The target is stage 0 sporulation protein A from Eubacteriales, possibly a single domain of it. Its binding site combines a largely hydrophobic helical surface with a loop whose backbone is open to hydrogen bonding.

Target sequence: MKNMIFDTSAEMTDIYDLLLRLGVTANYIGFFHTAFAVHLAIQEPERLLLVTKCLYPEVAGQYQTNWSCVERNIRMIAEIAWNRSRPFLEELARRPLMDRPKASEFLAILAAYLLPRQYGDT

Starting minibinder, 70 residues: SMSALDPVIALAKENPSMGVKLLRQMIEGNDEDDEDPNIIKYSPEDIEMIKRMLEMDDEELDKFLEEYLQ

Initially, the binder's first two helices cover target Thr13, Tyr16, Asp17, Leu20, Phe31 and Phe32. Helix 2 and binder loop residues 38 to 40 meet the target loop from Thr25 to Tyr28, along with nearby Ile29 and Met76. All structures and changes in binding described here are predicted, not measured. Each mutant is made from and compared with the incumbent, the best design so far.

## Mutant 1: N38A/K63A

Binder Asn38 touches target Met76 and shares a backbone hydrogen bond with Ile29, while binder Lys63, in helix 4, has no stable contact. With N38A/K63A in place, the binder is predicted to outperform the incumbent, and replaces it. Ala38 keeps both interactions, suggesting that the amide is dispensable, but the contacts do not explain the gain or assign it to either substitution.

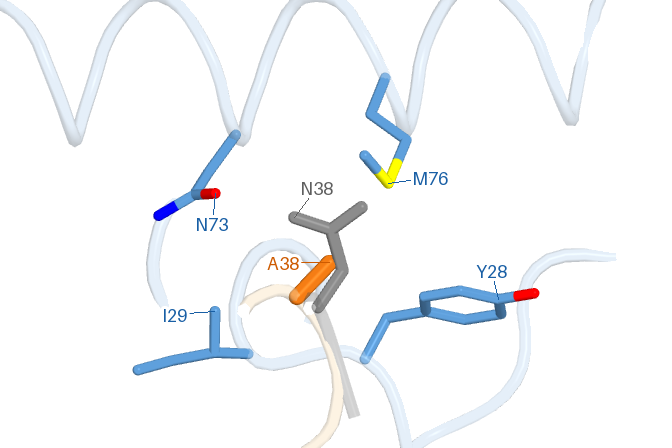
N38A beside target Ile29 and Met76, with the old side chain gray, the new one orange and target residues blue. These views use one predicted model apiece and draw its polar contacts as dashes; the description keeps to bonds found in a majority of the models.

## Mutant 2: V8I/G29I

Binder Val8, in helix 1, rests against target Phe32, and Gly29, in helix 2, grazes target Asn27. The predicted affinity of V8I/G29I is diminished versus the incumbent. The mutant cannot be placed reliably; either added bulk may crowd the interface.

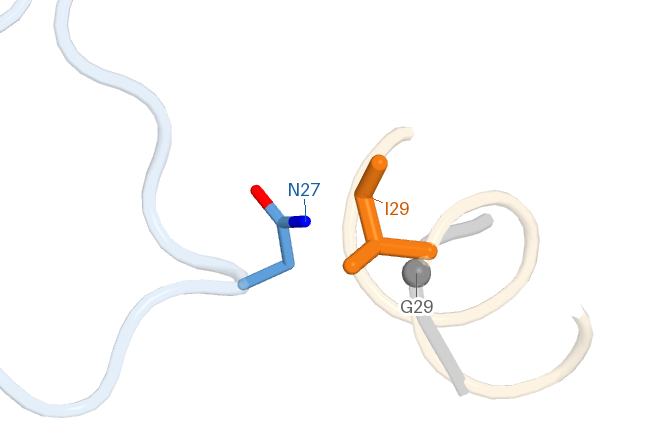
G29I near target Asn27, with the mutant laid onto the incumbent's pose.

## Mutant 3: A10T/L22I/I39S

Binder Ala10 skims target Phe6 and Thr8; Leu22, in helix 2, meets target Leu20, Ala26 and Phe31; and loop residue Ile39 lies against target Asn27 and Tyr28. The A10T/L22I/I39S mutant is predicted to engage the target less strongly than the incumbent does. No dependable pose emerges, although poorer hydrophobic packing at position 22 or 39 is a plausible cause.

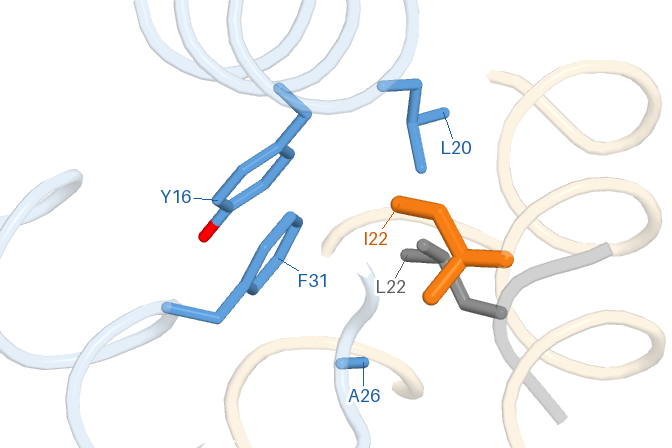
L22I among target Tyr16, Leu20, Ala26 and Phe31.

## Mutant 4: A10W/Q25Y/A38L

Larger side chains replace binder Ala10, near target Phe6; Ala38, against target Ile29 and Met76; and Gln25, which touches target Thr25 and hydrogen bonds to the Ala26 backbone. For A10W/Q25Y/A38L, computed affinity decreases sharply relative to the incumbent. Without a trustworthy pose, crowding and loss of the glutamine's bond remain conjectures.

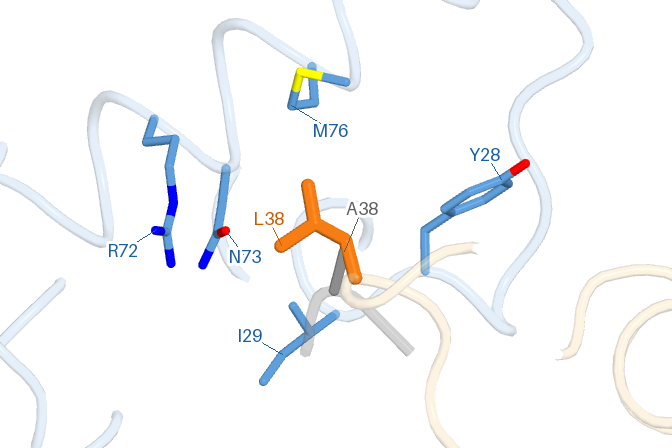
A38L beside target Tyr28, Ile29, Asn73 and Met76.

## Mutant 5: M26I

Binder Met26, in helix 2, contacts target Ala26. Introducing M26I keeps predicted affinity about level, and the incumbent stays. Ile26 retains the contact and adds a backbone hydrogen bond to target Asn27. Binder Tyr42 replaces Gln25 in bonding to the target Ala26 backbone, and binder Lys21 forms a salt bridge with target Asp17, but binder Ala4 leaves target Phe32. These changes may cancel.

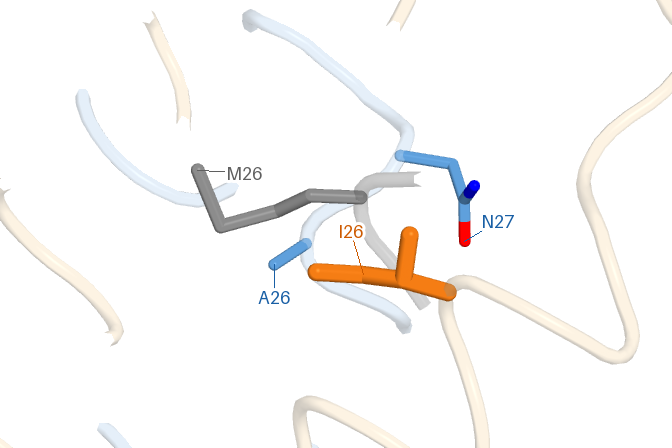
M26I beside target Ala26 and Asn27.

## Mutant 6: L11M/E14L/M18N

Binder Leu11 touches target Tyr16, Glu14 meets target Thr8, and Met18, in helix 2, spans target Thr13 and Asp17. L11M/E14L/M18N is a large predicted loss for binding. The pose is unresolved. Short, polar asparagine may fail to cover the surface that methionine buries, though its effect is not isolated.

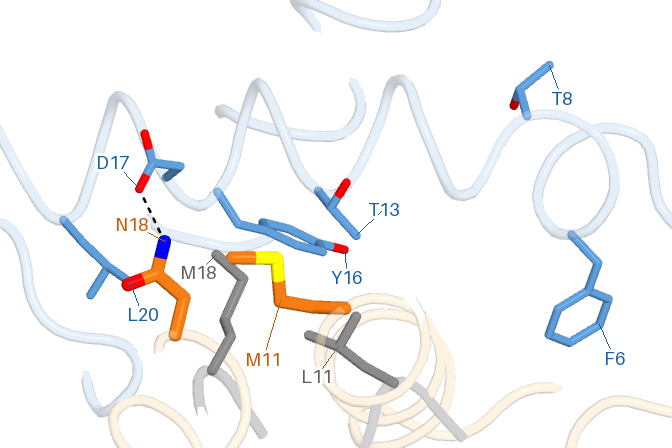
L11M and M18N near target Thr13, Tyr16, Asp17 and Leu20.

## Mutant 7: K13R

Binder Lys13, in helix 1, makes no lasting target contact. With K13R in place, the binder roughly matches the incumbent in predicted binding and is not retained. Arginine conserves the charge and also stays clear of the target; a new hydrogen bond from binder Glu14 to target Ser9 brings no evident benefit.

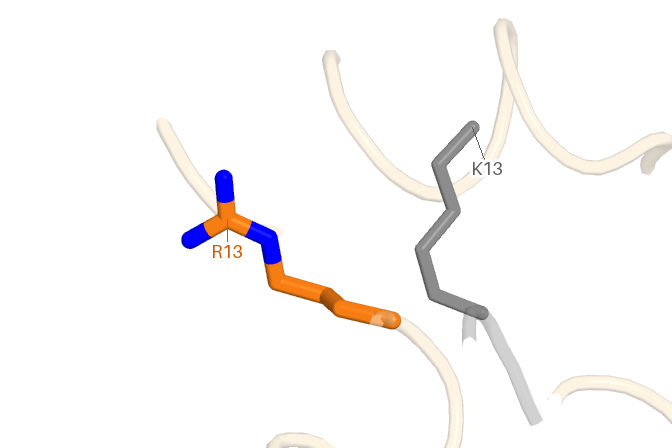
K13R, with no target residue close enough to draw.

## Mutant 8: P7A

Binder Pro7, in helix 1, lies against target Phe6. The predicted affinity of P7A is improved over the incumbent, and the substitution is carried forward. Ala7 only brushes target Tyr16 and Tyr63, while binder Ser1 now touches and hydrogen bonds to target Gln64. Alanine suits a helix better than proline and may let the amino terminus settle differently.

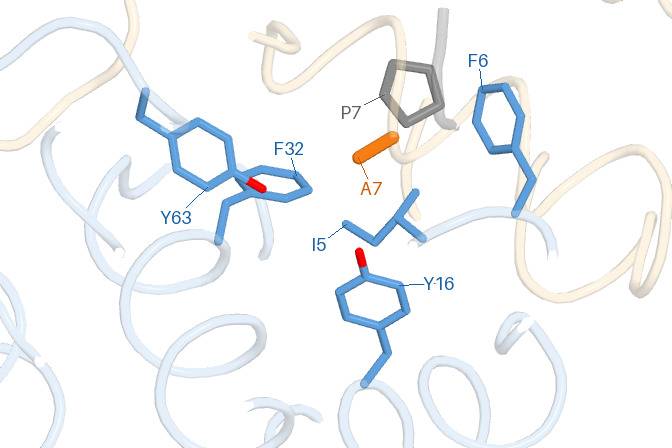
P7A among target Phe6, Tyr16, Phe32 and Tyr63.

## Mutant 9: S17E

Binder Ser17, in helix 2, has no regular partner on the target. The S17E mutant is expected to engage the target about as strongly as the incumbent, which stands. Glutamate finds no partner either, probably explaining the tolerance, although binder Met2 loses target Ile5.

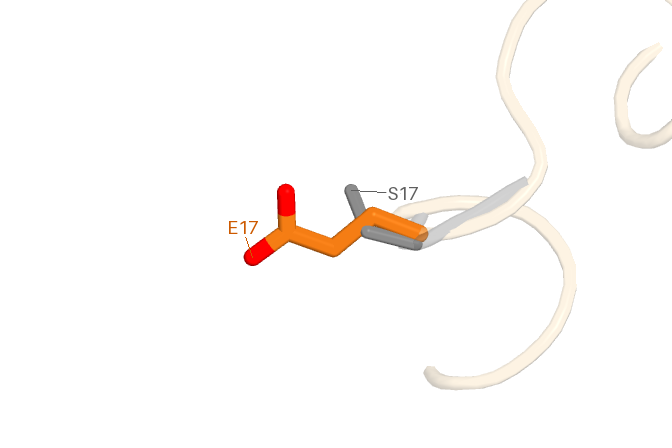
S17E, with no target residue within drawing range.

## Mutant 10: N15H/I40F

In the binder's loops, Asn15 grazes target Thr13, while Ile40 contacts target Asn27, Tyr28, Ile29 and Phe32 and bonds backbone to backbone with Asn27. For N15H/I40F, modelled affinity decreases relative to the incumbent. His15 gains a hydrogen bond to target Thr13. Phe40 keeps its backbone bond but packs against target Ile29 alone, and binder Ala38 loses its own backbone bond. The ring may fit poorly and unseat the loop.

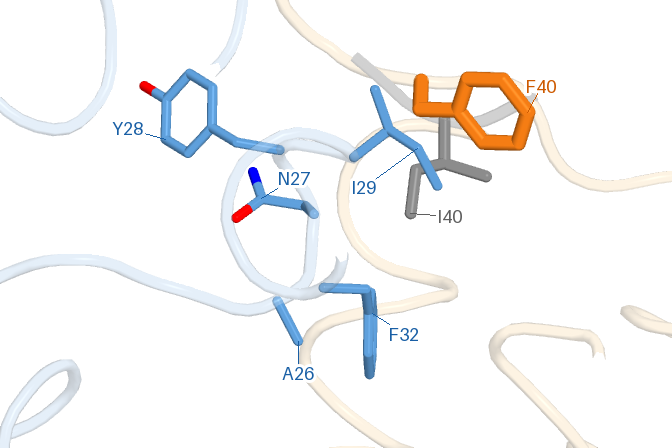
I40F beside target Asn27, Tyr28, Ile29 and Phe32.

## Mutant 11: M26I

Binder Met26, still against target Ala26, is now replaced in a design carrying P7A. Introducing M26I here lowers predicted affinity. The hydrogen bonds to target Asn27 and Ala26 seen in mutant 5 return, but the pose shifts, and binder Ser1 and Met2 release target Gln64 and Ile5. The local gains seem to cost the amino terminus its hold.

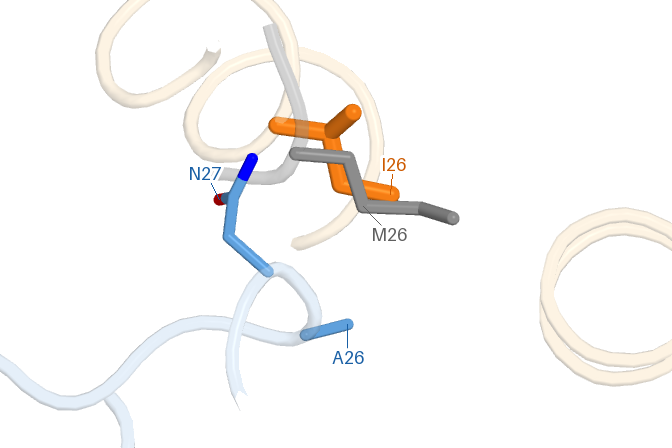
M26I near target Ala26 and Asn27, with the incumbent laid onto the new pose.

## Mutant 12: L11V

Binder Leu11, in helix 1, covers target Thr13 and Tyr16. L11V is predicted to be essentially binding-neutral and is not kept. Val11 retains only Tyr16, suggesting that a long side chain is unnecessary here.

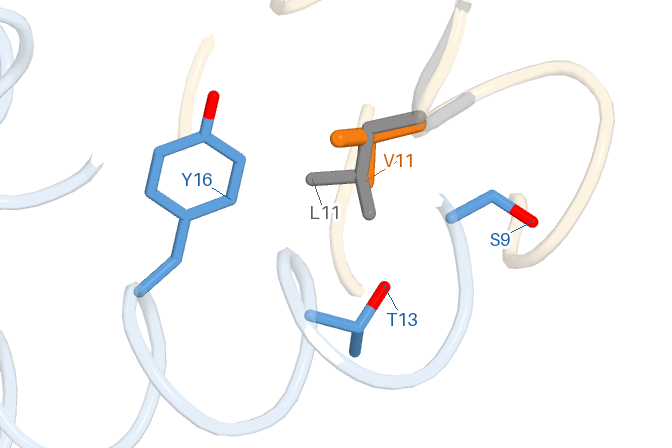
L11V near target Ser9, Thr13 and Tyr16.

## Mutant 13: L22I

Binder Leu22 nestles among target Tyr16, Leu20, Ala26 and Phe31. With L22I in place, the binder is predicted to underperform the incumbent. Ile22 loses target Ala26, and binder Ser1 loosens against target Gln64. Since the two side chains are isomers, shape probably matters, with branching near the backbone fitting less well.

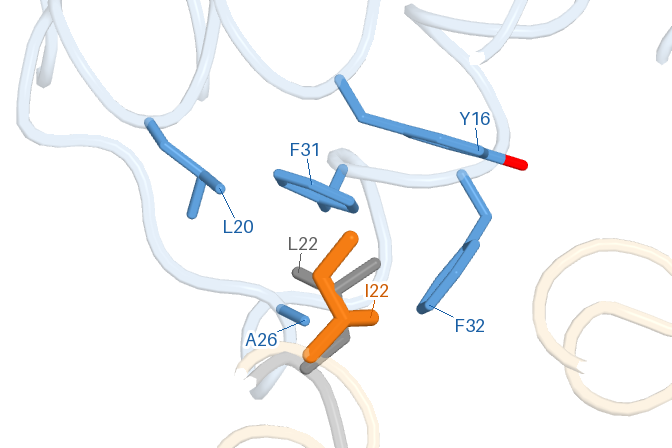
L22I facing target Tyr16, Leu20, Ala26 and Phe31.

## Mutant 14: S1A/A10I/A38P

Binder Ser1 hydrogen bonds to target Gln64, Ala10 touches target Phe6, and Ala38 meets target Ile29 and Met76. The computed affinity of S1A/A10I/A38P is diminished versus the incumbent. Of those interactions, only the backbone bond to Ile29 survives, although binder Pro37 takes up target Tyr28 and Met76. Losing the serine hydroxyl or altering the packing could each contribute.

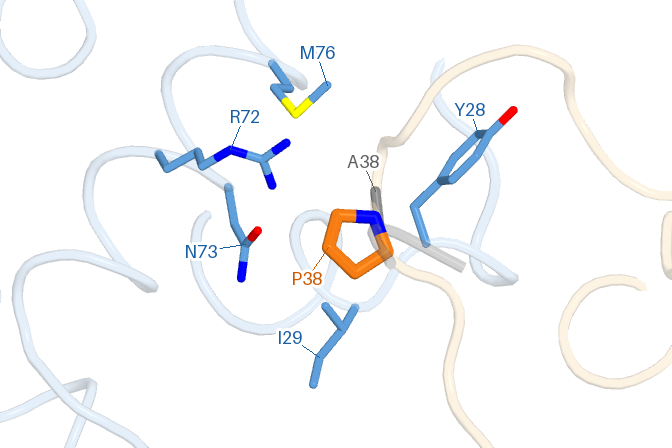
A38P beside target Tyr28, Ile29 and Met76.

## Mutant 15: A4Y/L22M/Q25Y

Binder Ala4 touches target Phe32, Leu22 occupies the patch around target Leu20, and Gln25 bonds to the target Ala26 backbone. The A4Y/L22M/Q25Y mutant is predicted to engage the target less strongly than the incumbent does. In a shifted pose, Tyr4 additionally reaches target Ile5 and Tyr63, but Met22 contacts only target Leu20 and Phe31, and Tyr25 lacks the hydrogen bond. The bulky tyrosines may displace the helices.

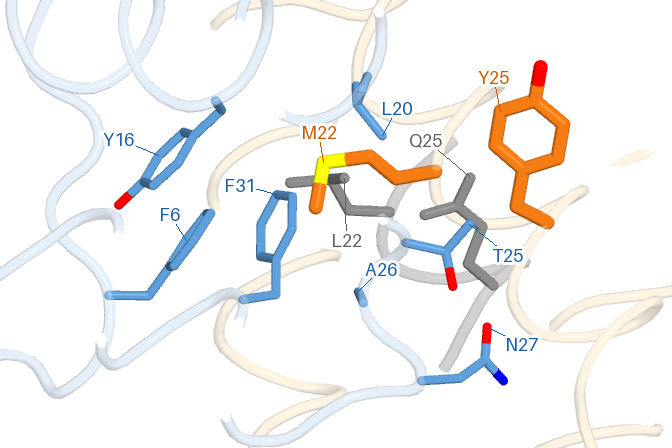
L22M and Q25Y near target Leu20, Thr25, Ala26 and Phe31.

## Mutant 16: G29H

Binder Gly29 lies just within reach of target Asn27. For G29H, predicted affinity is about matched to the incumbent, which remains. Histidine makes the same glancing contact, so this peripheral position appears to have room for it but little to offer.

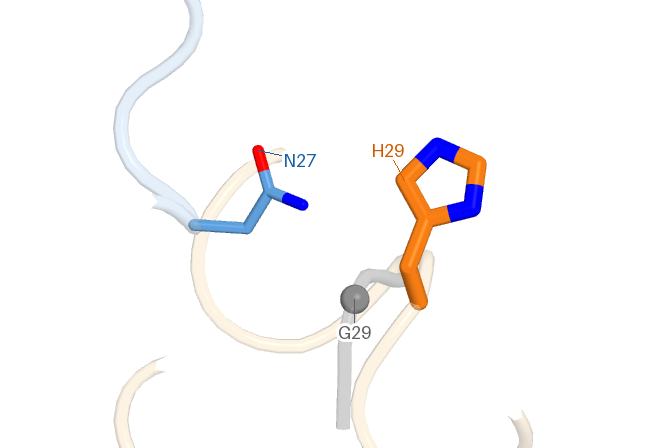
G29H beside target Asn27.

## Mutant 17: A10L/L11A/L22M

Binder Ala10 contacts target Phe6, Leu11 covers target Thr13 and Tyr16, and Leu22 meets target Tyr16, Leu20, Ala26 and Phe31. Introducing A10L/L11A/L22M raises predicted affinity, giving a new incumbent. Leu10 reaches target Ile5, Ala11 keeps target Tyr16, and Met22 adds target Phe32 to leucine's contacts. Binder Ala7 and Glu14 gain target Phe32 and Thr13, respectively. Flexible methionine and a smaller residue 11 may together seat the helices more snugly, but no substitution earns the credit alone.

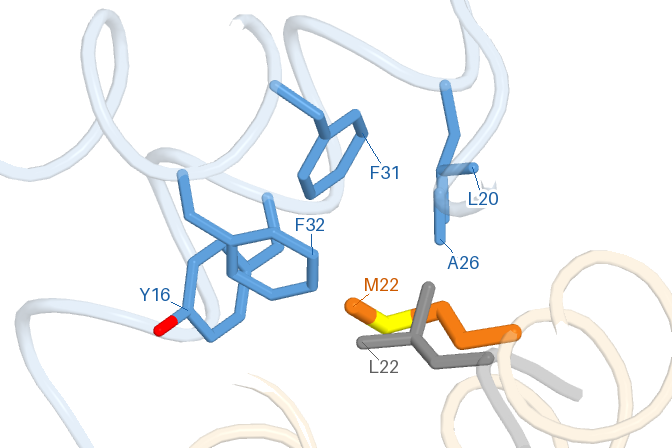
L22M among target Tyr16, Leu20, Phe31 and Phe32.

## Mutant 18: M26I

Binder Met26 still touches target Ala26, now a helical turn from binder Met22. M26I is a predicted gain for binding and is retained. The Ile26 backbone again bonds to target Asn27, and binder Tyr42 replaces Gln25 in bonding to target Ala26, while Met22 gives up target Ala26 and Phe32. The same new bonds accompany the earlier neutral and unfavorable outcomes, so the benefit probably depends on the repacking by A10L/L11A/L22M.

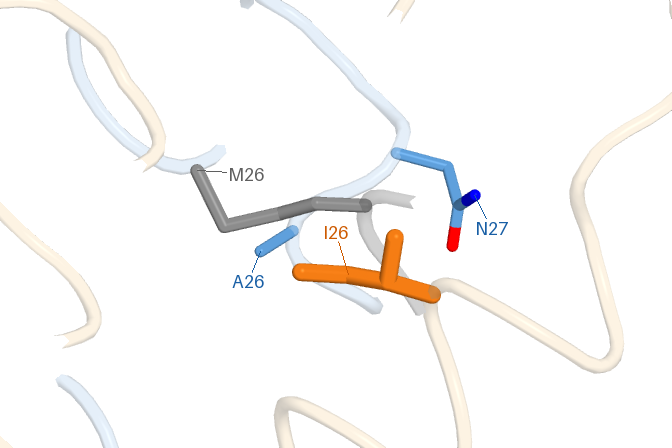
M26I next to target Ala26 and Asn27.

## Mutant 19: S3T

Binder Ser3, in the amino-terminal loop, has no persistent target contact. With S3T in place, the binder approximately matches the incumbent in predicted binding, and the substitution is dropped. Threonine likewise stays unengaged, which probably makes its extra methyl group immaterial.

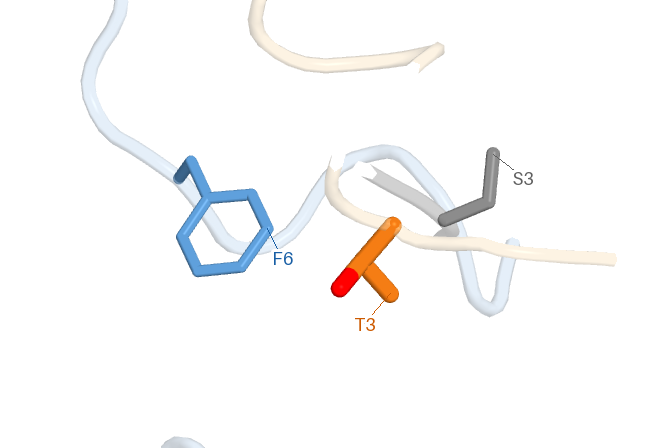
S3T near target Phe6.

## The resulting design

The best design is mutant 18, carrying P7A/A10L/L11A/L22M/M26I/N38A/K63A. It is predicted to bind far better than the starting design, with a confidently modelled interface.

Final sequence: SMSALDAVILAAKENPSMGVKMLRQIIEGNDEDDEDPAIIKYSPEDIEMIKRMLEMDDEELDAFLEEYLQ

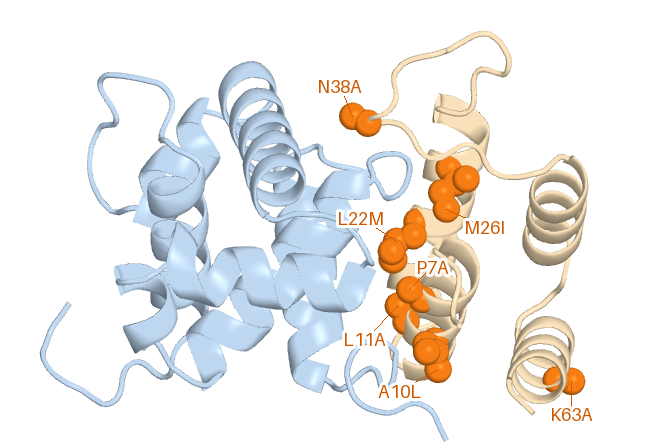
The final complex, with the target pale blue, the binder pale orange and side chains that differ from the start as orange spheres.

The predictions favor a binder that covers the target's hydrophobic helical surface with compact residues from helix 1 and long, flexible ones from helix 2. Binder Ala4, Ala7 and Val8 surround target Phe32, and binder Ala11 meets target Tyr16. Binder Met18 and Met22 spread over target Tyr16 and Leu20, with Met22 also reaching target Phe31. Leucine is workable at position 22, whereas isoleucine is disfavored.

Around the target loop, the predictions favor hydrogen bonds involving the backbone, supported by aliphatic packing. Binder Ala38 pairs with target Ile29, binder Ile26 and Ile40 with target Asn27, and the binder Tyr42 side chain with target Ala26, while binder Ile39 covers target Tyr28. Isoleucine at position 26 helps only alongside the repacked helices.

Binder positions 3, 13 and 17 lie off the interface and tolerate the substitutions tried. Bulkier residues at 4, 8, 25, 38 and 40, and short polar ones at 18 and 39, appear best avoided, although each is tested only in combination with other substitutions.